Antibody Fv edits against ribosomal protein uS19m

The starting design is an antibody Fv modelled against the small ribosomal subunit protein uS19m from Basidiomycota, and it sits on the target mainly through its heavy chain. The effects described here are computed, not measured: they come from predicted structures scored where the two proteins meet.

Target sequence: MAQAMRTNTPIRTNARACTILPNFVGLKFLVHNGKNHVPISITDEMVGHKLGEFAPTRKRFSFRQTKNK

Starting design: VH: EVQLVESGGGLVQPGGSLRLSCAASGFTLSHYFMHWVRQAPGKGLEWVAEFFLMLEVFYYADSVKGRFTISADTSKNTAYLQMNSLRAEDTAVYYCARVDTYRIRGSVHLVIKYWGQGTLVTVSS VL: DIQMTQSPSSLSASVGDRVTITCRASQSISSRLAWYQQKPGKAPKLLIYSASNLQSGVPSRFSGSRSGTDFTLTISSLQPEDFATYYCQQYDNLPYTFGQGTKVEIK

The predicted pose of the binder on its target:
Amino acid sequence: MAQAMRTNTPIRTNARACTILPNFVGLKFLVHNGKNHVPISITDEMVGHKLGEFAPTRKRFSFRQTKNK
Amino acid sequence: EVQLVESGGGLVQPGGSLRLSCAASGFTLSHYFMHWVRQAPGKGLEWVAEFFLMLEVFYYADSVKGRFTISADTSKNTAYLQMNSLRAEDTAVYYCARVDTYRIRGSVHLVIKYWGQGTLVTVSS
Amino acid sequence: DIQMTQSPSSLSASVGDRVTITCRASQSISSRLAWYQQKPGKAPKLLIYSASNLQSGVPSRFSGSRSGTDFTLTISSLQPEDFATYYCQQYDNLPYTFGQGTKVEIK
Repeated sequence: MAQAMRTNTPIRTNARACTILPNFVGLKFLVHNGKNHVPISITDEMVGHKLGEFAPTRKRFSFRQTKNK
Repeated sequence: EVQLVESGGGLVQPGGSLRLSCAASGFTLSHYFMHWVRQAPGKGLEWVAEFFLMLEVFYYADSVKGRFTISADTSKNTAYLQMNSLRAEDTAVYYCARVDTYRIRGSVHLVIKYWGQGTLVTVSS
Repeated sequence: DIQMTQSPSSLSASVGDRVTITCRASQSISSRLAWYQQKPGKAPKLLIYSASNLQSGVPSRFSGSRSGTDFTLTISSLQPEDFATYYCQQYDNLPYTFGQGTKVEIK
């Protein structure tokens, strides 16, 4: 929190529906998930997806996915 | 071709309001980091604001916070700078500018590359 | 806020001269510095980004360098079209800040 300078500091956004554009590759974001801002580093494979896909709520099915191994 | 055209400048009294326009062509304005930068007559450049419409990112210089607000009409590919409670020290040519992304060995640089020609705002009794 | 101290404020030079303009940051900005050229009545034009990278379409007589927080723009052989005001700008931290400018005039 105290290190919120713009230099390598992630871009803070609530825009979960924003499509990840090619220009975003290499940028770092803090994307709101309804409660907290989740740090996300953008890679080539993420282009075309929505930012919110990478900042899920922590409660969704994580235990079930682990059991389906 | 990337082009930016500012408009809406003019003469206004202290305490007055004015809305500037930044019309973009050759690119989708909401997809890029954009800046407002101003230059008082005979003086240097001063950063005013940074915005990214699609990301809902808005940062303002302390000298204009609470008085200046950015909005947009995406159907016209145009951003606006609403300037309220204007002061003599706000007298300047106002530029809108687009950032390009440069990648240098895994480092990302967000650098202003394209500028409009500016619009003059004069705040005077 | 990061202060950018640019020097000299102005200089007079002849066509063919080597011109050096310096800019010092009040704290580390890494290489996150750009140089702009501005002619009277015109918008600034990007010359150099990342301290030393030449923007496409800018003549090779322009170069930039960094030593710590000291940055230099060099014009190796001044041409008539280079008479302008030059600004450095840090883009490392908000608020972004410019040097006060260096006016290069014909001697």

Residues are numbered sequentially along each chain. Binder residues are marked heavy-chain or light-chain, and unmarked residues belong to the target.

In CDR-H2, heavy-chain L55 lies against C18, F24 and F29 and makes a backbone hydrogen bond to T13, with heavy-chain F52 also meeting F24. In CDR-H3, heavy-chain R103 hydrogen-bonds to the backbone of N23 and V25, while heavy-chain V108 and L110 cover L27. Heavy-chain F33 rests on I11, and light-chain R32 hydrogen-bonds to N8. Each step edits the template, meaning the best design so far, and is compared with it.

Step 1. Heavy-chain L55Y ranks worse. Leucine fits against C18, F24 and F29, whereas the tyrosine variant cannot be placed reliably on the target. A large ring with a polar tip is probably a poor match for this hydrophobic patch. The edit is dropped.

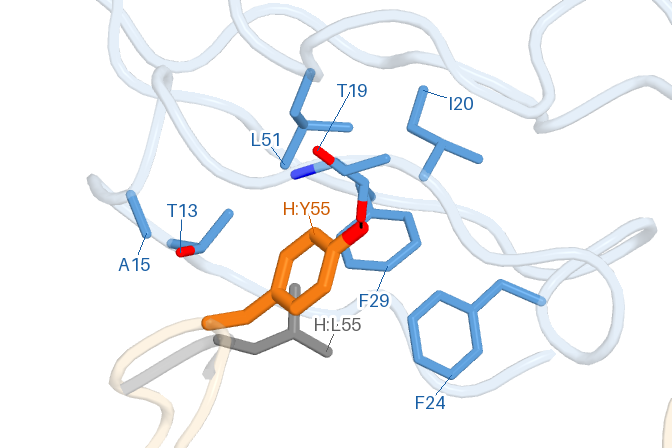
Heavy-chain L55Y near T13, F24 and F29, with the old side chain gray, the new one orange and target residues blue. The close-ups each come from a single predicted structure, whose polar contacts are dashed; only those that persist from model to model count as bonds in the text.

Step 2. Heavy-chain F52W and V57S with light-chain D92P leave the ranking about level. The tryptophan keeps F24 and extends to I11 and L27, the serine stays as peripheral as the valine, and the proline gains a backbone hydrogen bond with R6. Heavy-chain V108 loses L27, however, so the gains may be offset. The template stays.

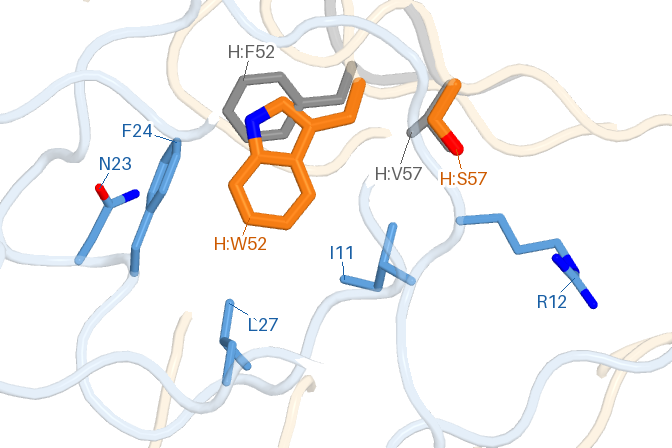
Heavy-chain F52W and V57S with I11, R12, F24 and L27.

Step 3. Heavy-chain R103Y and L110V with light-chain L94Y are inferior by the score. The template's arginine bonds to the backbone of N23 and V25, its heavy-chain leucine meets L27, and its light-chain leucine only grazes R6. The variant has no dependable placement. Losing the arginine's hydrogen bonds is a plausible cause, but the edits are not separated, and none is kept.

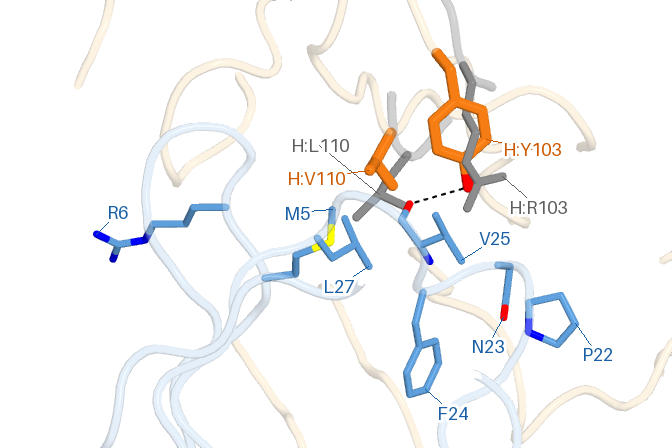
Heavy-chain R103Y and L110V with N23, V25 and L27.

Step 4. Light-chain Y96M ranks about the same. Methionine lies against R6, which tyrosine only brushes, and heavy-chain E50 also reaches R6, while heavy-chain R103 loses its side-chain contact with V25. The exchange brings no net benefit and is not adopted.

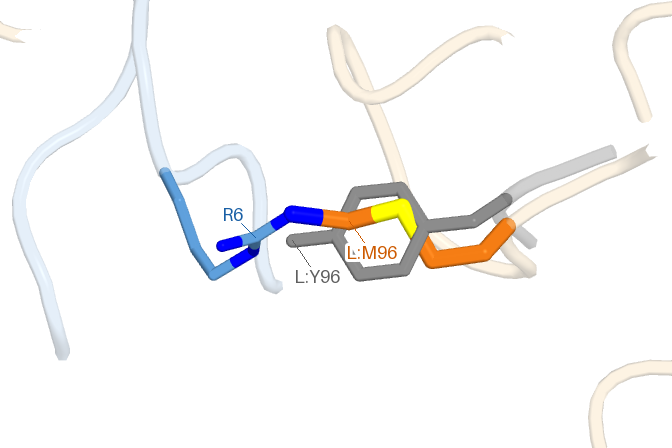
Light-chain Y96M beside R6.

Step 5. With light-chain Y96L, the modelled interaction is essentially unchanged. Leucine gives up the faint contact with R6 and finds no other. Together with step 4, this suggests that the position contributes little. The tyrosine remains.

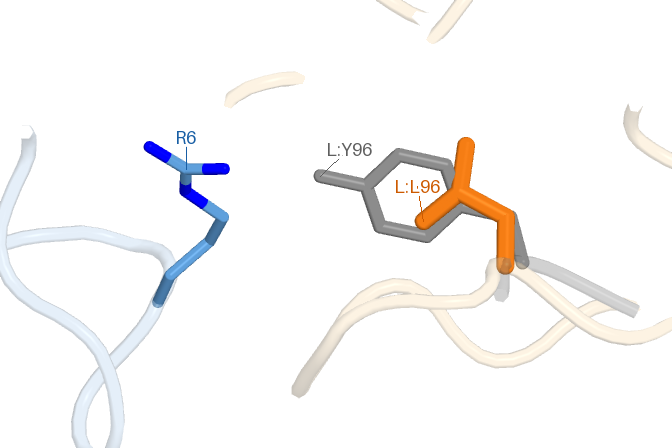
Light-chain Y96L and R6.

Step 6. Heavy-chain F33R and L110F with light-chain N93I score on a par with the template. The arginine mostly lets go of I11, the phenylalanine retains L27, and the isoleucine settles against A4 and R6. The binder shifts, gaining a salt bridge from light-chain D92 to R6 but losing contacts with F24, V25 and G26. Grip seems to move toward the target's N-terminal stretch without improving overall, and the template stands.

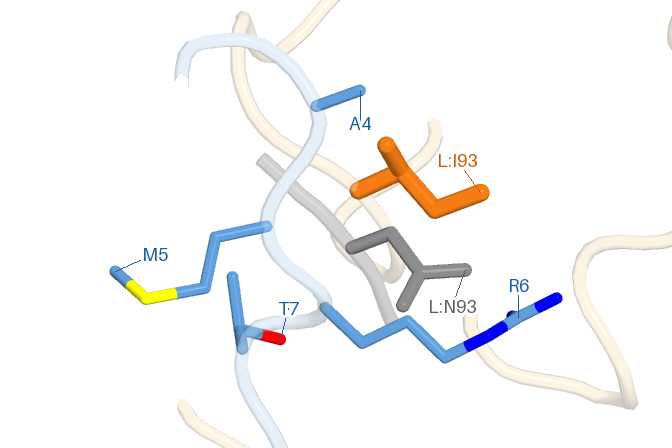
Light-chain N93I with A4, M5, R6 and T7.

Step 7. Heavy-chain E50L with light-chain R32Y and Y91D ranks higher. The leucine comes just within reach of I11, where glutamate had no lasting contact. The tyrosine lies against N8 in place of the arginine's hydrogen bond, and neither side chain at light-chain 91 holds the target.

The binder also moves: heavy-chain V57 meets I11, and heavy-chain Y59 and T101 hydrogen-bond to the backbone of R12 and N23, respectively. Heavy-chain R103 loses its bond to V25, and heavy-chain L110 loosens from L27. The benefit may come from this reseating, though no single edit can be credited. All three enter the template.

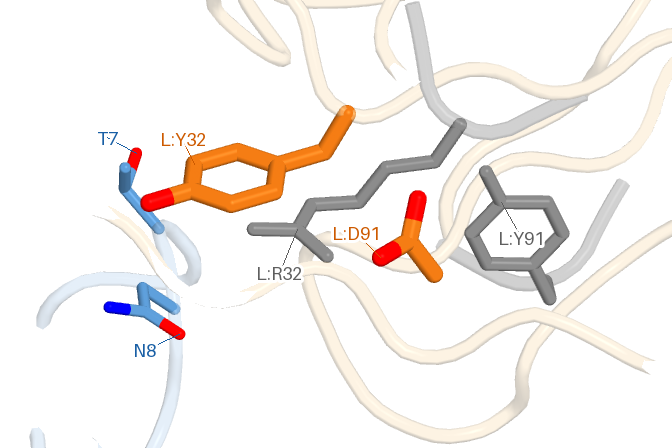
Light-chain R32Y and Y91D with T7 and N8.

Step 8. Light-chain N53S makes no real difference to the ranking. Neither side chain engages the target from this CDR-L2 position. A backbone hydrogen bond between light-chain D92 and T9 disappears at no evident cost. The edit is set aside.

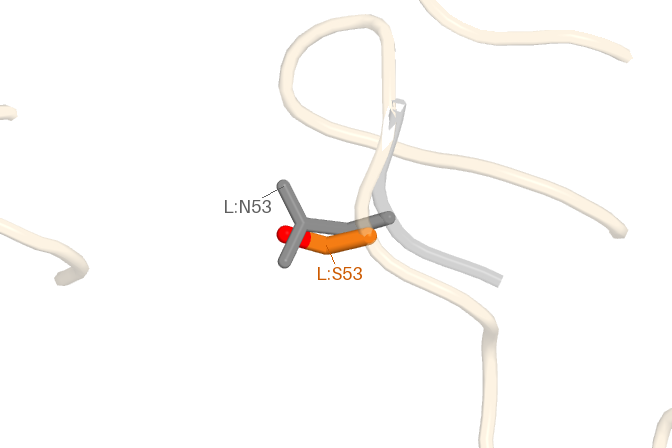
Light-chain N53S, with no target residue close enough to draw.

Step 9. Light-chain N93Q is about equal by the score. The longer amide trades asparagine's hydrogen bond to T9 for contact with R6. Light-chain D92 also releases T9, and heavy-chain T101 releases L27. The bonds to T9 appear replaceable, but the template keeps its asparagine.

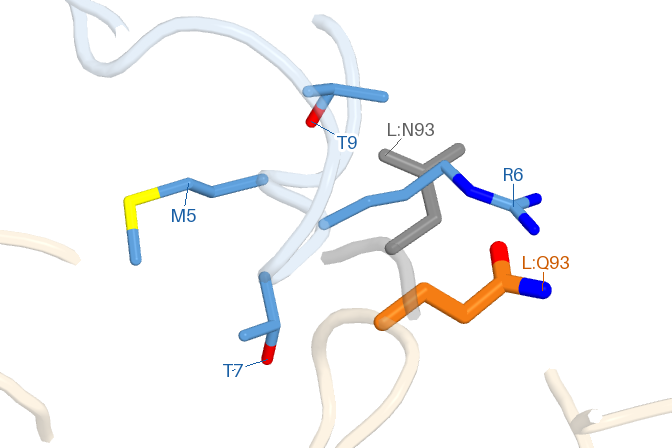
Light-chain N93Q with R6, T7 and T9.

Step 10. With heavy-chain V108W, the modelled interaction gets weaker. Valine covers both G26 and L27, while tryptophan stays on G26, adding a hydrogen bond to its backbone, and leaves L27. Light-chain Y32 gains T7, but heavy-chain T101 loses N23 and L27, and heavy-chain R103 loses V25. The bulky indole probably displaces the rest of CDR-H3, costing more than its new bond returns. Valine stays.

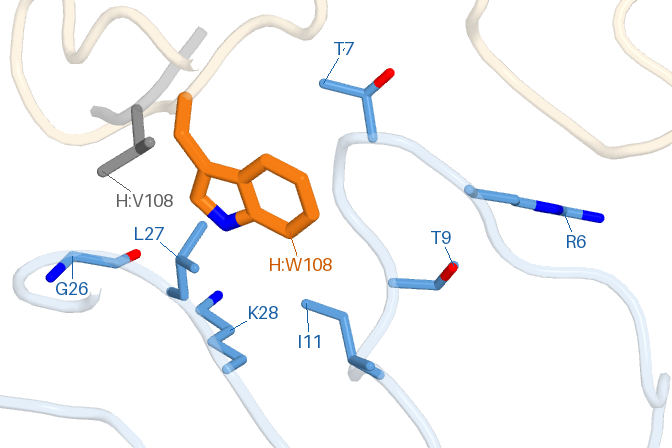
Heavy-chain V108W with G26, L27 and K28.

Step 11. Heavy-chain L55V and V108H with light-chain N93S rank level with the template. The valine retains T13, F24 and F29 but falls short of C18. The histidine keeps L27 and hydrogen-bonds to T7 and N8, and the serine trades T9 for R6. As the binder shifts, the bonds from heavy-chain Y59 to R12 and heavy-chain T101 to N23 go. As in step 6, N-terminal gains seem only to balance losses elsewhere, and nothing is carried forward.

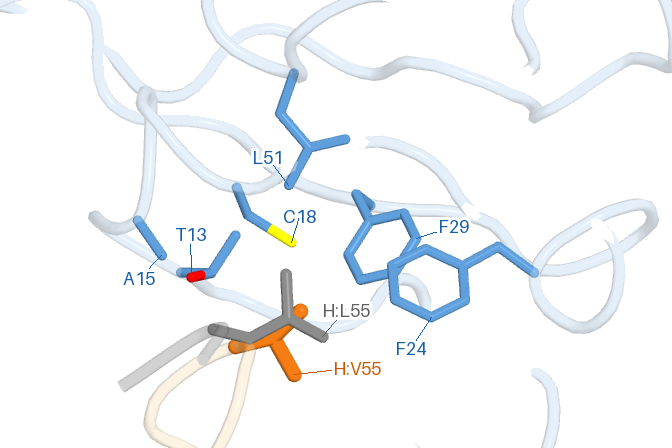
Heavy-chain L55V with T13, C18, F24 and F29.

Step 12. Heavy-chain F52H ranks far better. Histidine rests against F24 just as phenylalanine does. Elsewhere, heavy-chain E56 gains contact with A15, and light-chain D92 loses its backbone bond with T9. A smaller, more polar ring may let CDR-H2 settle more comfortably, but the contacts do not explain so large a gain. The edit joins the template.

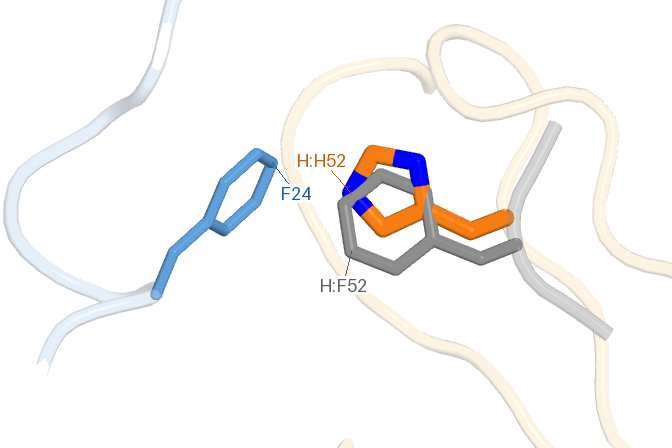
Heavy-chain F52H against F24.

Step 13. Light-chain S30E leaves the score much where it is. Glutamate reaches T7, which serine does not, but forms no salt bridge with nearby R6. This added contact at the rim appears to be worth little, and the edit is not kept.

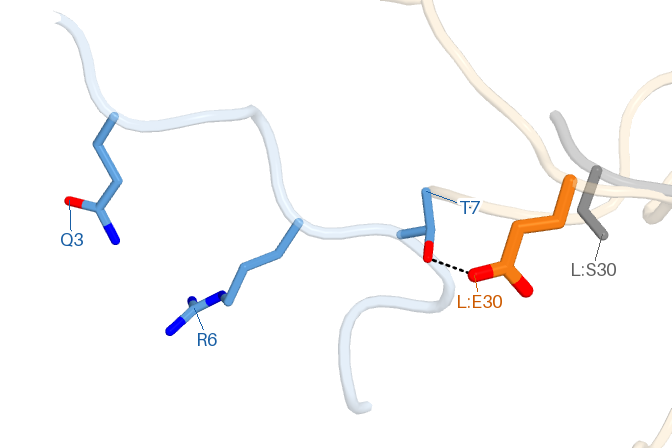
Light-chain S30E with Q3, R6 and T7.

Step 14. Heavy-chain L55Y and V108T with light-chain Y32Q rank far lower. The binder adopts another orientation altogether. Heavy-chain 55 leaves T13, C18, F24 and F29 for V47 and G48, and heavy-chain 108 moves from G26 and L27 to P22, N23 and the V25 backbone. The glutamine touches R6, as light-chain Y32 does in the current template. Step 1 makes L55Y the leading suspect, although the other edits may contribute. All are dropped.

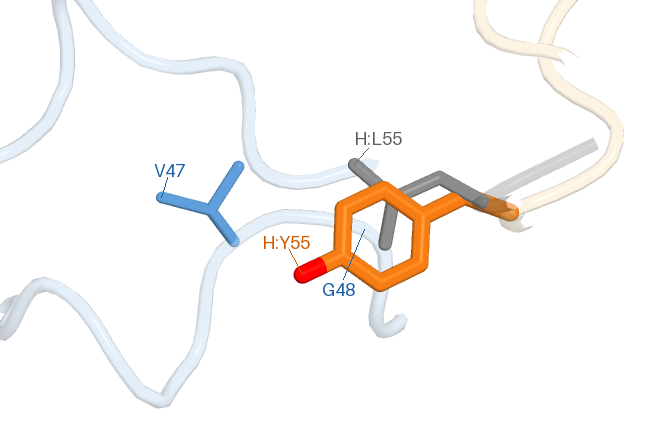
Heavy-chain L55Y with V47 and G48, the old binder laid onto the new pose.

Step 15. Heavy-chain L55I and Y59W with light-chain S28R are far inferior by the score. Isoleucine preserves the leucine's contacts, and light-chain 28 stays off the target before and after. Tryptophan, lacking tyrosine's hydroxyl, loses the hydrogen bond to the R12 backbone, and heavy-chain E56 leaves A15. That bond may matter, but step 11 loses it without a net penalty, so the cause remains uncertain. The template is retained.

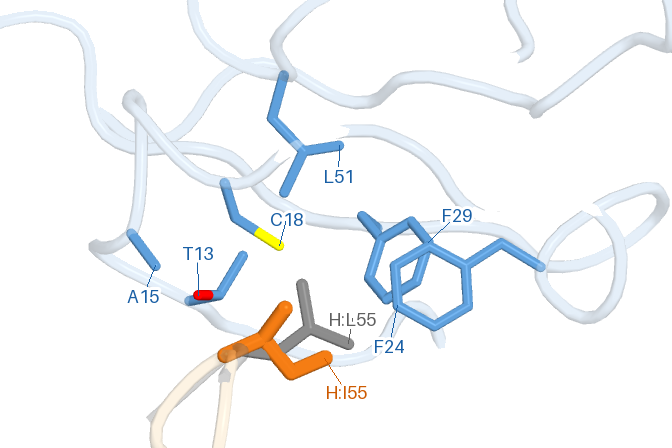
Heavy-chain L55I with T13, C18, F24 and F29.

Step 16. Heavy-chain L110D makes the modelled interaction much weaker. Leucine only skims L27, and aspartate only skims R6, so the larger changes are indirect. Heavy-chain T101 loses its bond to N23. Heavy-chain R103 regains a bond to the V25 backbone but loses its side-chain contact there and the salt bridge it makes with D44 in the template. A charge beside this hydrophobic surface plausibly unsettles CDR-H3. The edit is discarded.

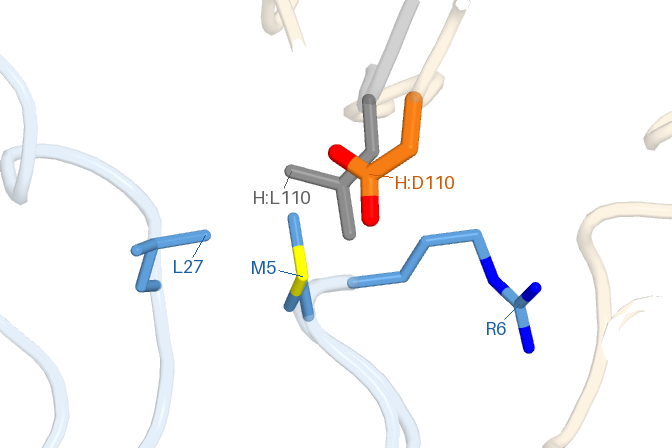
Heavy-chain L110D with M5, R6 and L27.

The best design overall is the template from step 12, carrying heavy-chain E50L and F52H and light-chain R32Y and Y91D. It ranks far better than the start, and its predicted interface is moderately confident.

Final design: VH: EVQLVESGGGLVQPGGSLRLSCAASGFTLSHYFMHWVRQAPGKGLEWVALFHLMLEVFYYADSVKGRFTISADTSKNTAYLQMNSLRAEDTAVYYCARVDTYRIRGSVHLVIKYWGQGTLVTVSS VL: DIQMTQSPSSLSASVGDRVTITCRASQSISSYLAWYQQKPGKAPKLLIYSASNLQSGVPSRFSGSRSGTDFTLTISSLQPEDFATYYCQQDDNLPYTFGQGTKVEIK

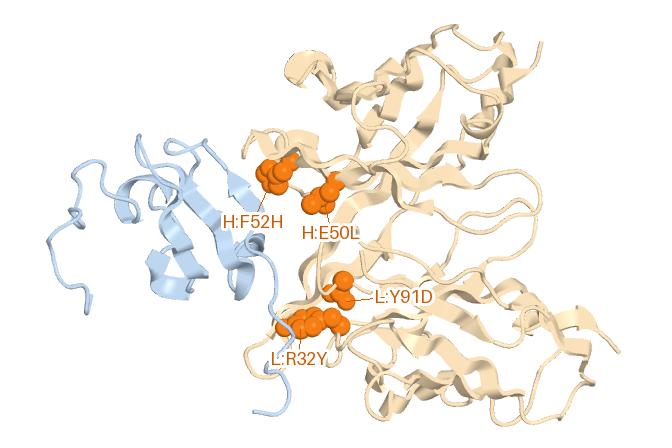
The final complex, with the target pale blue, the binder pale orange and side chains that differ from the start as orange spheres.

On this target, the predictions favor a heavy chain that covers the hydrophobic surface formed by I11, C18, F24, L27 and F29. They favor a compact aliphatic side chain at heavy-chain 55, with leucine the best supported, and histidine over phenylalanine at heavy-chain 52, the only gain traced to a single edit. Heavy-chain F33 and V57 cover I11, valine suits heavy-chain 108 beside G26 and L27, and heavy-chain 110 is best kept hydrophobic.

Around that surface, the favored design hydrogen-bonds to exposed target backbone through heavy-chain Y59 and T101, and pairs charges through heavy-chain R103 with D44 and light-chain D92 with R6. Heavy-chain L50 and light-chain Y32 and D91 are supported only as a set. The predictions argue against tyrosine at heavy-chain 55, tryptophan at heavy-chain 108 and aspartate at heavy-chain 110, and they give little reward for extra contacts with the target's N-terminal stretch.